User: The target is a DUF2087 domain-containing protein from Cyanophyceae, possibly just one domain of it, and the binder is a nanobody.

Target sequence: MDTKQTVVDENSESWSSRILRNFLEKDNSDQILKEIPAQRKKRLVILQWLVEKFEVGVKYPESQVNATIKKYYPDYATLRRELIVNQLMQRQNGVYWRVAEG

Starting nanobody: QVQLVESGGGLVQAGGSLRLSCAASGYSIGGYNMGWFRQAPGKEREGVAAMLGLVGVELYADSVKGRFTISRDKGKNTVYLQMDSLKPEDTATYYCAAARTLSPEGEYDHWGQGTQVTVSS

A model of the two together, with the target as the first chain:
């Protein structure tokens, strides 16, 4: 079995993957966000990566949203607000859920 | 299962335009991150444009900014690449790709078969 896929994988890197590598660092088997990007497009890439840690169809209390985000970045409140403002999550009566596409 | 079929390629003179289409089946494109890639003979495949499924953010390689536009029609489950001001350097096989999630590794789960674009000087 050829471990080198003959497809185009050396330059198949997407711009979003480069952004993720620039803003995430590997800590053992985990990925940790180094900083929240100041540029909006880069920040949206990070926010979409982050919201993908939540399951579609599941309702989360705020404390669980905080705990999940805290695995990746200490200032979970800022990221939680960004997920709402950018319509990646919704909230009602202290309960959050991921916006589904599809 | 997910299938991607590109169309719209062809031969065009420098300065011309083409619109590529990528028809998806087996899932809704609103749930995937879509990308366009290209590969010229003797060169490595490179990313050209991408659209994030949930936020709709458009991303472009520097070599095509201002000339190429990615778009989608969720009702037709189709992603497009409008290519304007084409140059001979844009000659390549163009591929549509889809990824369910973003990752630093940048792997796309599904690929189309490609459509040829040839730009004559």
């Amino acid at each position: 079995m050829d471990t080198k896929q003959t497809v185009v994988d050396e330059n198949s890197e997407s711009w979003s993957s480069r952004i993720l590598r620039n803003f995430l660092e590997k800590d053992n088997s985990d990925q940790i966000l180094k900083e929240i990007p100041a540029q909006r497009k880069k920040r949206l890439v990070i926010l979409q990566w982050l919201v993908e840690k939540f399951e579609v169809g599941v309702k989360y209390p705020e404390s669980q949203v905080n705990a999940t985000i805290k695995k990746y970045y200490p200032d979970y409140a800022t990221l939680r607000r960004e997920l709402i403002v950018n319509q990646l999550m919704q909230r009602q009566n202290g309960v959050y859920w991921r916006v589904a596409e599809g | 299962q997910v299938q991607l079929v590109e169309s719209g390629g062809g031969l065009v003179q420098a300065g011309g335009s083409l619109r590529l289409s990528c028809a998806a089946s087996g899932y809704s494109i609103g749930g995937y991150n879509m990308g366009w890639f290209r590969q010229a003979p003797g060169k490595e495949r490179e990313g050209v444009a991408a659209m994030l499924g949930l936020v709709g953010v458009e991303l472009y390689a520097d070599s095509v900014k201002g000339r190429f536009t990615i778009s989608r029609d969720k009702g037709k489950n189709t992603v497009y690449l409008q290519m304007d001001s084409l140059k001979p350097e844009d000659t390549a096989t163009y591929y549509c790709a889809a990824a369910r999630t973003l990752s630093p590794e940048g792997e796309y789960d599904h690929w189309g078969q490609g459509t040829q674009v040839t730009v004559s000087s």

What is the site like?

Reply: It is largely helical. The target offers hydrophobic side chains such as Trp15, Leu20, Leu44, Val45, Trp49 and Leu88, alongside polar Gln48, basic Arg21 and Lys41, and acidic Glu52, Glu55 and Glu101. The nanobody meets it mainly through its CDR2 and CDR3 loops. Numbering is sequential along each chain, with no antibody scheme.

All structures and binding effects here are computed, and would need confirming by experiment. Each candidate is compared with the reference, the best design so far, initially the starting nanobody.

User: Should p.Pro104Leu in CDR3 be considered a gain-of-binding change?

Reply: No, it is predicted to be neutral, so the reference stays. Like proline, leucine rests against the target's Leu20, Arg21 and Gln31 and makes a backbone hydrogen bond to Arg21.

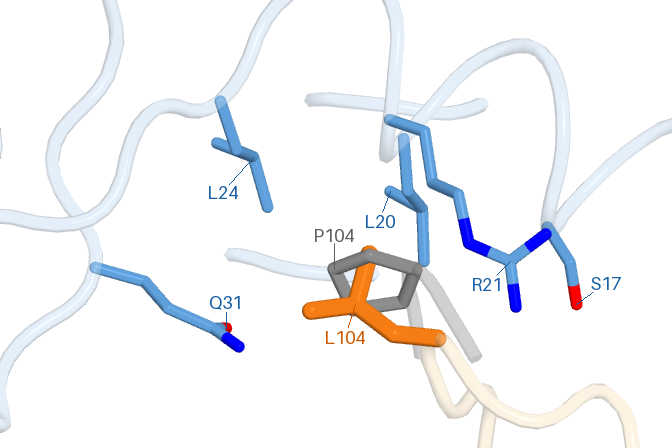
The p.Pro104Leu change, old side chain gray and new orange, with target Ser17, Leu20, Arg21, Leu24 and Gln31 in blue. Here and below, any dashes link polar atoms that lie close in one sampled model; the discussion ignores those that don't recur across predictions.

User: Would the nanobody bind better or worse after p.Gly30Ser in CDR1?

Reply: Neither; predicted binding is similar, and the change is not kept. Glycine only grazes the target's Glu101, and serine's hydroxyl adds nothing firmer.

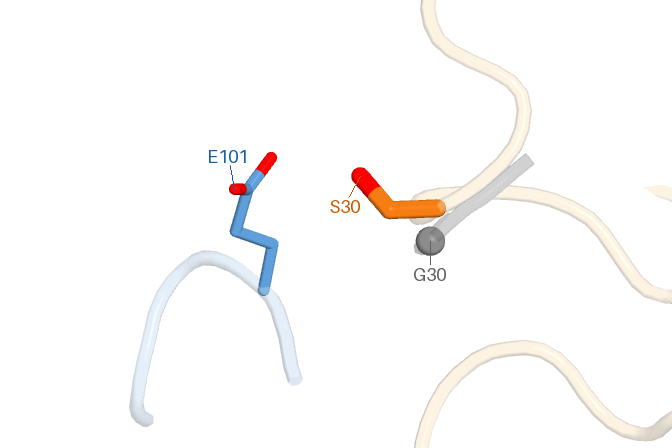
The p.Gly30Ser change beside target Glu101.

User: Is p.Gly30Arg in CDR1 with p.Leu52Tyr in CDR2 an improvement or a regression?

Reply: A large predicted regression. In the reference, binder Gly30 skims target Glu101 and binder Leu52 lies against target Val45. The candidate cannot be placed reliably, so its contacts are unknown. Tyrosine may be too bulky there, but either change could be responsible.

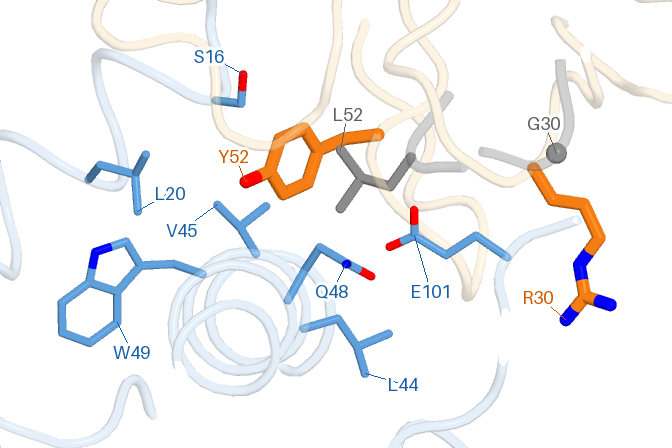
The p.Leu52Tyr and p.Gly30Arg changes, with target residues including Val45, Gln48, Trp49 and Glu101.

User: Does p.Gly106Leu in CDR3 help or hurt?

Reply: Neither, by the prediction, so glycine stays. Its backbone hydrogen bond to the target's Ser17 gives way to a glancing leucine contact, which suggests that bond is dispensable.

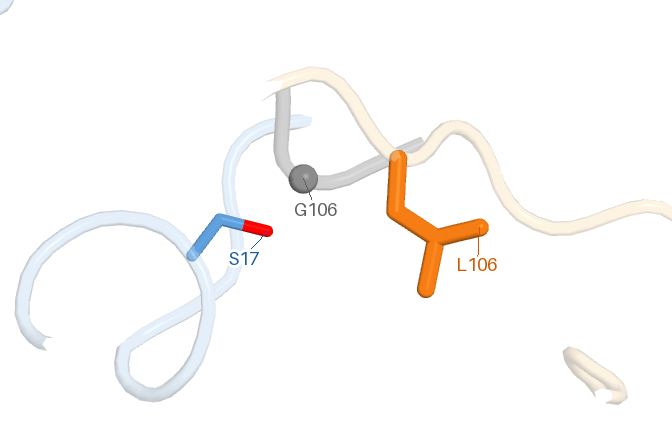
The p.Gly106Leu change beside target Ser17.

User: How does combining p.Pro104Gly and p.Tyr108Phe in CDR3 affect affinity?

Reply: Predicted affinity is about unchanged, and neither is kept. Binder position 104 lets go of target Leu20, Arg21 and Gln31, and position 108 leaves target Ser14. The nanobody shifts, bringing its Ala50 against target Trp15, which may offset those losses.

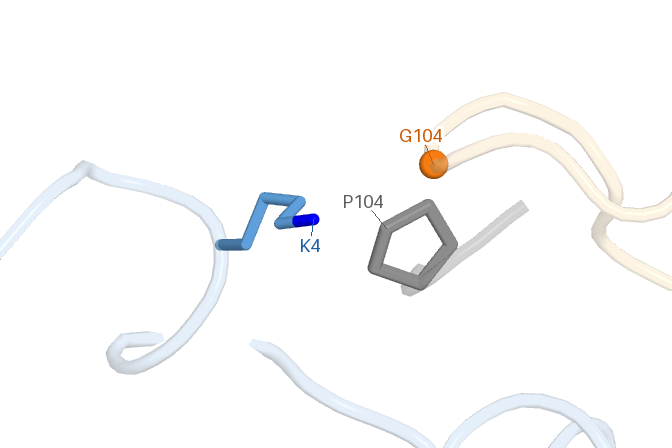
The p.Pro104Gly change, with the old binder overlaid on the new pose and target Lys4 drawn.

User: Does p.Gly31Thr in CDR1 count as a gain of binding?

Reply: No, modelled binding is neutral, and the reference stands. Threonine settles against the target's Glu101, which glycine hardly reaches, but that extra contact with a loop residue seems to be worth little.

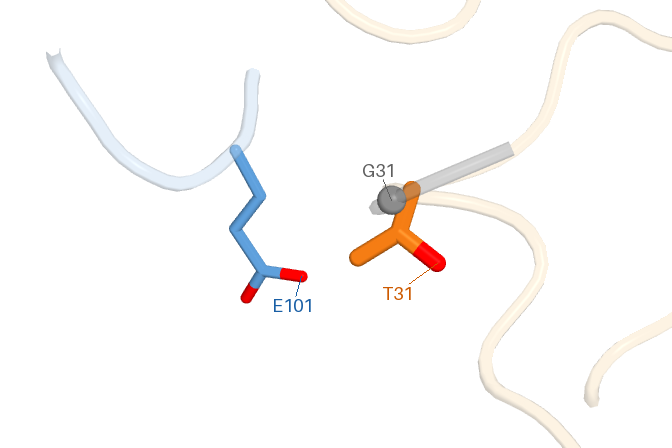
The p.Gly31Thr change beside target Glu101.

User: Is binding better or worse with p.Leu54Asp in CDR2 and p.Leu102Gln in CDR3?

Reply: Far worse, the prediction says. Binder Leu54 normally contacts target Gln48, Leu88 and Glu101, while binder Leu102 nestles against target Val45, Gln48 and Trp49, with a backbone hydrogen bond to Glu52. With both made polar, no dependable pose emerges. Lost hydrophobic packing is a likely cause, though the two effects cannot be separated.

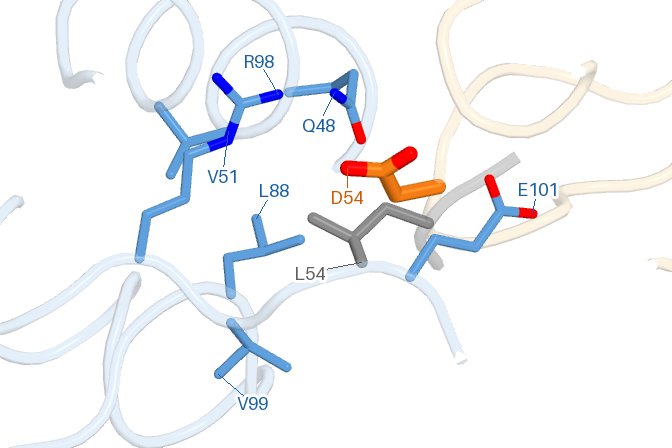
The p.Leu54Asp change, with target residues including Gln48, Leu88, Val99 and Glu101.

User: Is p.Leu59Lys in CDR2 an improvement or a regression over the reference?

Reply: A large computed regression. Leucine sits on the target's Trp15 and Ser16, whereas the lysine candidate has no trustworthy placement. Burying a charge against tryptophan, with the target's own Lys41 nearby, is plausibly costly.

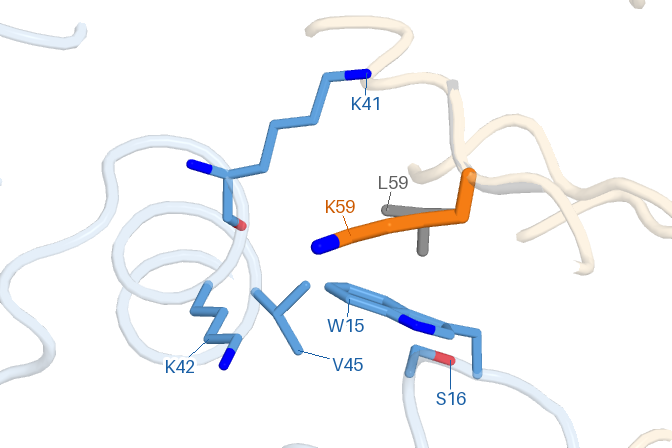
The p.Leu59Lys candidate overlaid on the earlier design's pose, with target Trp15, Ser16, Lys41, Lys42 and Val45.

User: Does p.Thr101Arg in CDR3 help or hurt?

Reply: It is predicted to help, and this candidate becomes the reference. Arginine lies against the target's Glu52, as threonine does. Its positive charge probably suits the acidic patch of target Glu52 and Glu55, enough to outweigh approaching target Arg98. Binder Glu44 also moves away from like-charged target Glu10, but that happens in neutral candidates too.

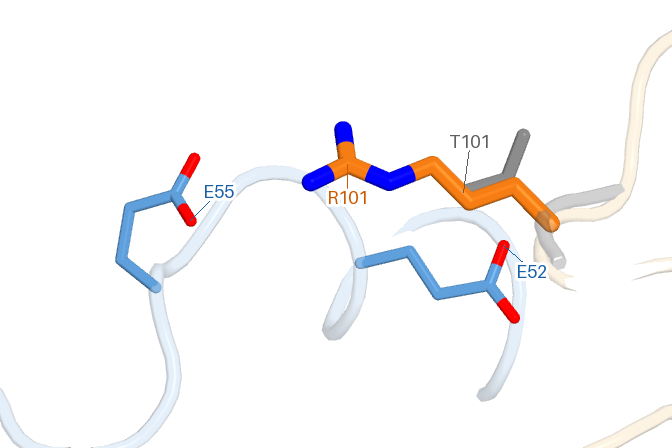
The p.Thr101Arg change with target Glu52 and Glu55.

User: What does p.Glu107His in CDR3 do to affinity?

Reply: It raises predicted affinity greatly, and joins Arg101 in the reference. Neither side chain holds a lasting contact with the target, so direct contacts do not explain the gain. Elsewhere, binder Asn33 switches its hydrogen bond from target Gln48 to Glu52, binder Leu54 trades packing on target Gln48 for Val99, binder Leu59 reaches target Lys41, and binder Tyr108 loosens from target Ser14. Removing a negative charge may let the loops settle differently.

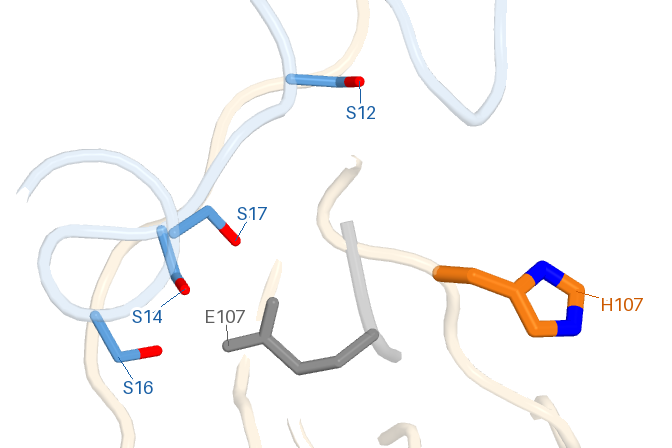
The p.Glu107His change with target Ser12, Ser14, Ser16 and Ser17.

User: Is p.Asn33Tyr in CDR1 plus p.Tyr108Trp in CDR3 a gain-of-binding candidate?

Reply: No, it loses much of its predicted binding. Tyrosine keeps asparagine's hydrogen bond to target Glu52, adds one to Gln48 and presses on both, while tryptophan loses a faint contact with target Ser14. Binder Arg72 gains a salt bridge to target Glu101, but binder Ser28 loses its bond there, and binder Leu54 loses its hold on target Gln48 and Leu88. Added bulk may displace neighbours, though neither change is isolated.

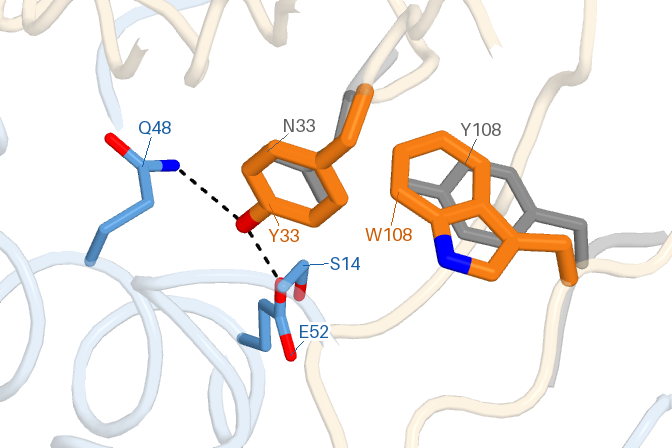
The p.Asn33Tyr and p.Tyr108Trp changes with target Ser14, Gln48 and Glu52.

User: Would the current reference bind better or worse after p.Pro104Leu?

Reply: Much worse, as modelled. Leucine retains proline's contacts and adds target Leu24. However, binder Asn33 swings from target Glu52 back to Gln48, binder Ser28 loses target Glu101, and binder Leu54 loses target Leu88. The same change is neutral in the starting nanobody, so its effect apparently depends on the surrounding sequence.

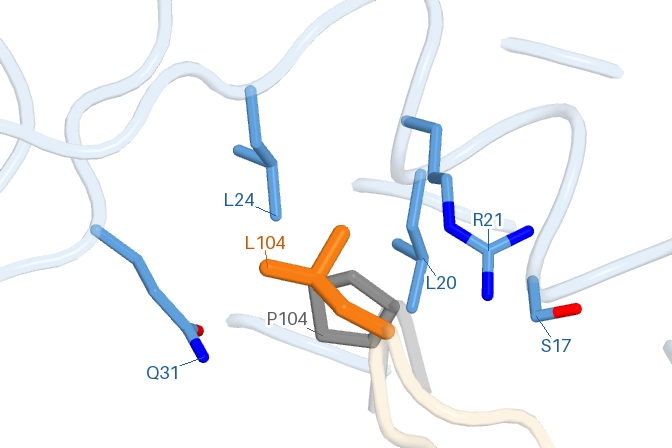
The p.Pro104Leu change with target Ser17, Leu20, Arg21, Leu24 and Gln31.

User: Is p.Gly53Thr in CDR2 with p.Leu102Met in CDR3 an improvement or a regression?

Reply: A large regression in predicted binding. Threonine, like glycine, only brushes target Gln48, and also skims target Gly102. Methionine keeps leucine's contacts with target Gln48 and Trp49 and spreads onto Leu20, Val45 and Glu52. Meanwhile, binder Leu54 leaves target Leu88 and Val99 for Gln48. That lost hydrophobic contact may be the cost, from either change or both.

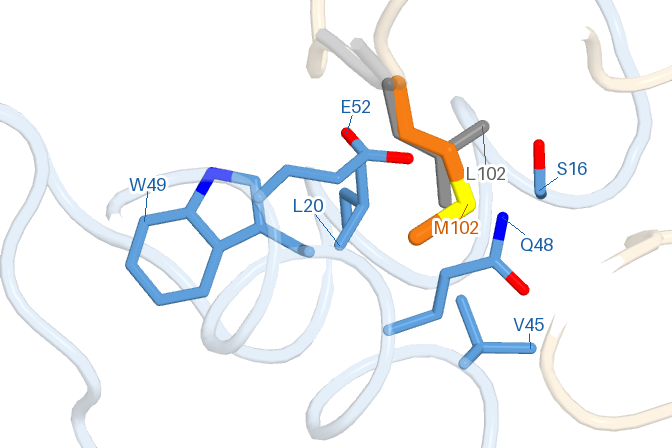
The p.Leu102Met change with target Ser16, Leu20, Val45, Gln48, Trp49 and Glu52.

User: Do p.Glu58Leu and p.Leu59Phe together in CDR2 help or hurt?

Reply: They help in the prediction, and both enter the reference. Binder position 58 keeps its backbone hydrogen bond to target Lys41. Phenylalanine retains target Trp15 and Lys41 and exchanges Ser16 for Ile19 and Val45, although binder Leu52 and Leu54 give up some contacts. The aromatic ring plausibly fills this hydrophobic patch better, but removing the glutamate could also contribute.

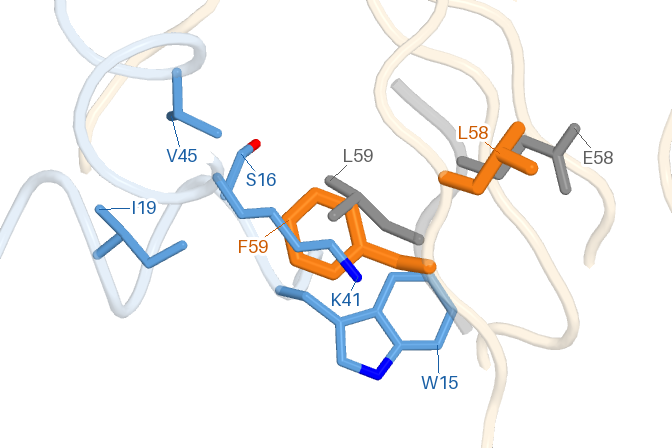
The p.Leu59Phe and p.Glu58Leu changes with target Trp15, Ser16, Ile19, Lys41 and Val45.

User: How does p.Arg100Glu in CDR3 alter affinity?

Reply: It is expected to lower it. Arginine lightly touches the target's Glu52 and Glu55, and glutamate only grazes Glu52. Binder Asn33 and Arg101 both lose hydrogen bonds to target Glu52. A negative charge probably sits poorly beside this acidic patch.

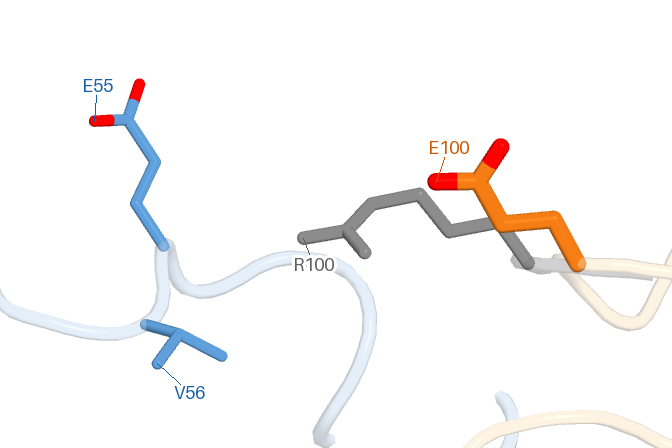
The p.Arg100Glu change with target Glu55 and Val56.

User: Should p.Arg100Leu be considered a gain of binding?

Reply: No, it is predicted to lose binding. Leucine keeps only the faint contact with target Glu52, and the nanobody shifts, bringing its Leu102 against that residue. Since an uncharged replacement also falls short, arginine's positive charge seems useful even without close contact.

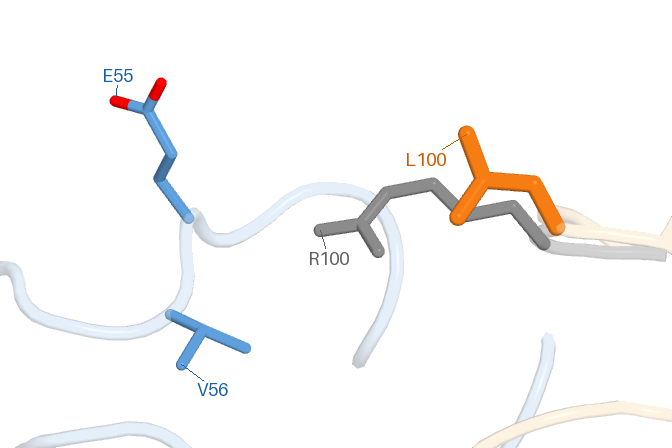
The p.Arg100Leu change with target Glu55 and Val56.

User: Would binding be better or worse after p.Asn33Gly in CDR1?

Reply: Far worse, as computed. Glycine has no side chain to hydrogen-bond with target Glu52. Binder Arg101 also loses its grip on that residue, and binder Phe59 slips off target Val45. Asparagine may therefore help organise the surrounding interface.

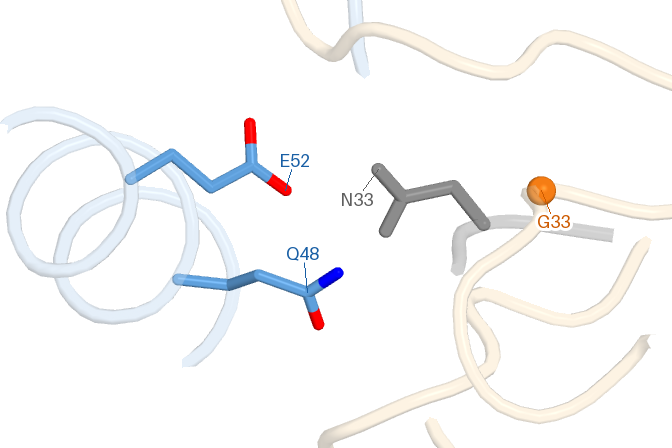
The p.Asn33Gly change with target Gln48 and Glu52.

User: In terms of binding, is p.Gly53Arg in CDR2 an improvement or a regression?

Reply: A predicted regression. Where glycine skims target Gln48, arginine forms a salt bridge with target Glu52 but approaches positively charged target Arg98. Binder Asn33 loses its bond to target Glu52, and binder Arg101 its salt bridge to target Glu55. The new pairing seems to compete with the existing network.

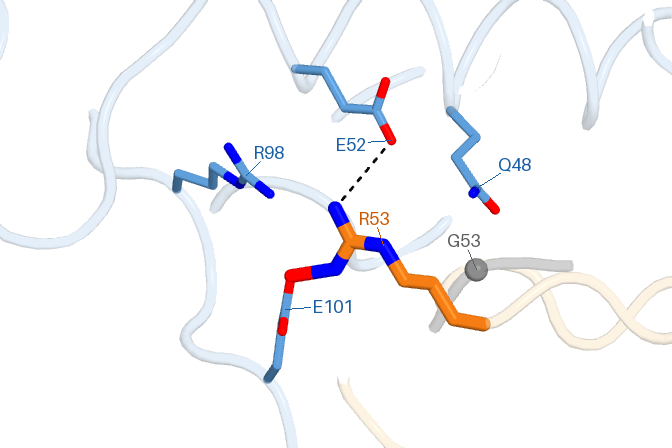
The p.Gly53Arg change with target Gln48, Glu52, Arg98 and Glu101.

User: Does p.Gly106Asp in CDR3 help or hurt?

Reply: It hurts predicted binding. Glycine lightly touches target Ser12, Ser14 and Ser17. With aspartate, both this position and binder Ser103 make backbone hydrogen bonds to target Ser17, and binder Pro104 packs more widely. Yet binder Arg101 loses its salt bridge to target Glu55, which may matter more.

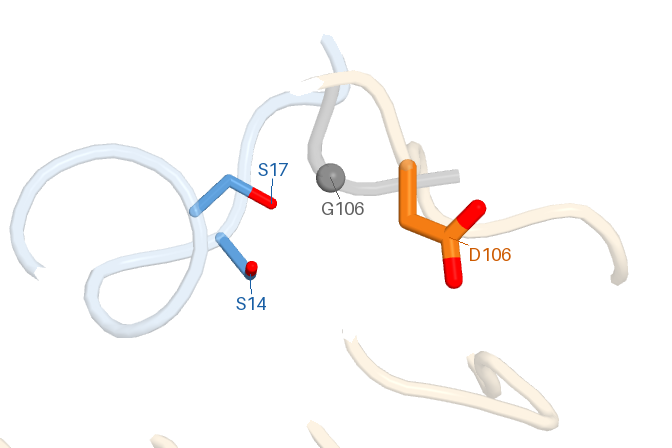
The p.Gly106Asp change with target Ser14 and Ser17.

User: Which design comes out best overall?

Reply: The one carrying p.Glu58Leu, p.Leu59Phe, p.Thr101Arg and p.Glu107His. It is predicted to bind far better than the start, and its interface is modelled with confidence.

Final sequence: QVQLVESGGGLVQAGGSLRLSCAASGYSIGGYNMGWFRQAPGKEREGVAAMLGLVGVLFYADSVKGRFTISRDKGKNTVYLQMDSLKPEDTATYYCAAARRLSPEGHYDHWGQGTQVTVSS

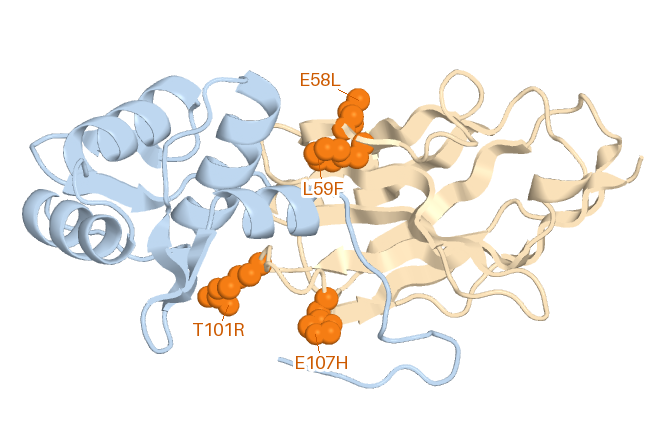
The whole final complex, target pale blue and binder pale orange, with side chains that differ from the start as orange spheres.

User: What does this target want from a binder?

Reply: The predictions favor a hydrophobic CDR2. Binder Phe59, introduced together with Leu58, covers the target's Trp15, Ile19 and Val45, while binder Leu54, Val55 and Val57 meet target Val99, Leu88 and Leu44 respectively. In CDR3, Leu102 rests on target Gln48 and Trp49, and Pro104 on target Leu20 and Gln31.

They also favor hydrogen-bond donors and positive charge facing the target's Glu52 and Glu55, supplied by binder Asn33, Arg100 and Arg101. Histidine is strongly preferred to glutamate at binder position 107, apparently for indirect reasons.

In the binder, they argue against lysine at 59, glycine at 33, arginine at 53, aspartate at 106, glutamate or leucine at 100, and leucine at 104 once Arg101 and His107 are present. Making Leu54 and Leu102 both polar is also disfavored. Larger side chains that add local contacts tend to lower predicted binding when they disturb the network around target Glu52 and Glu55.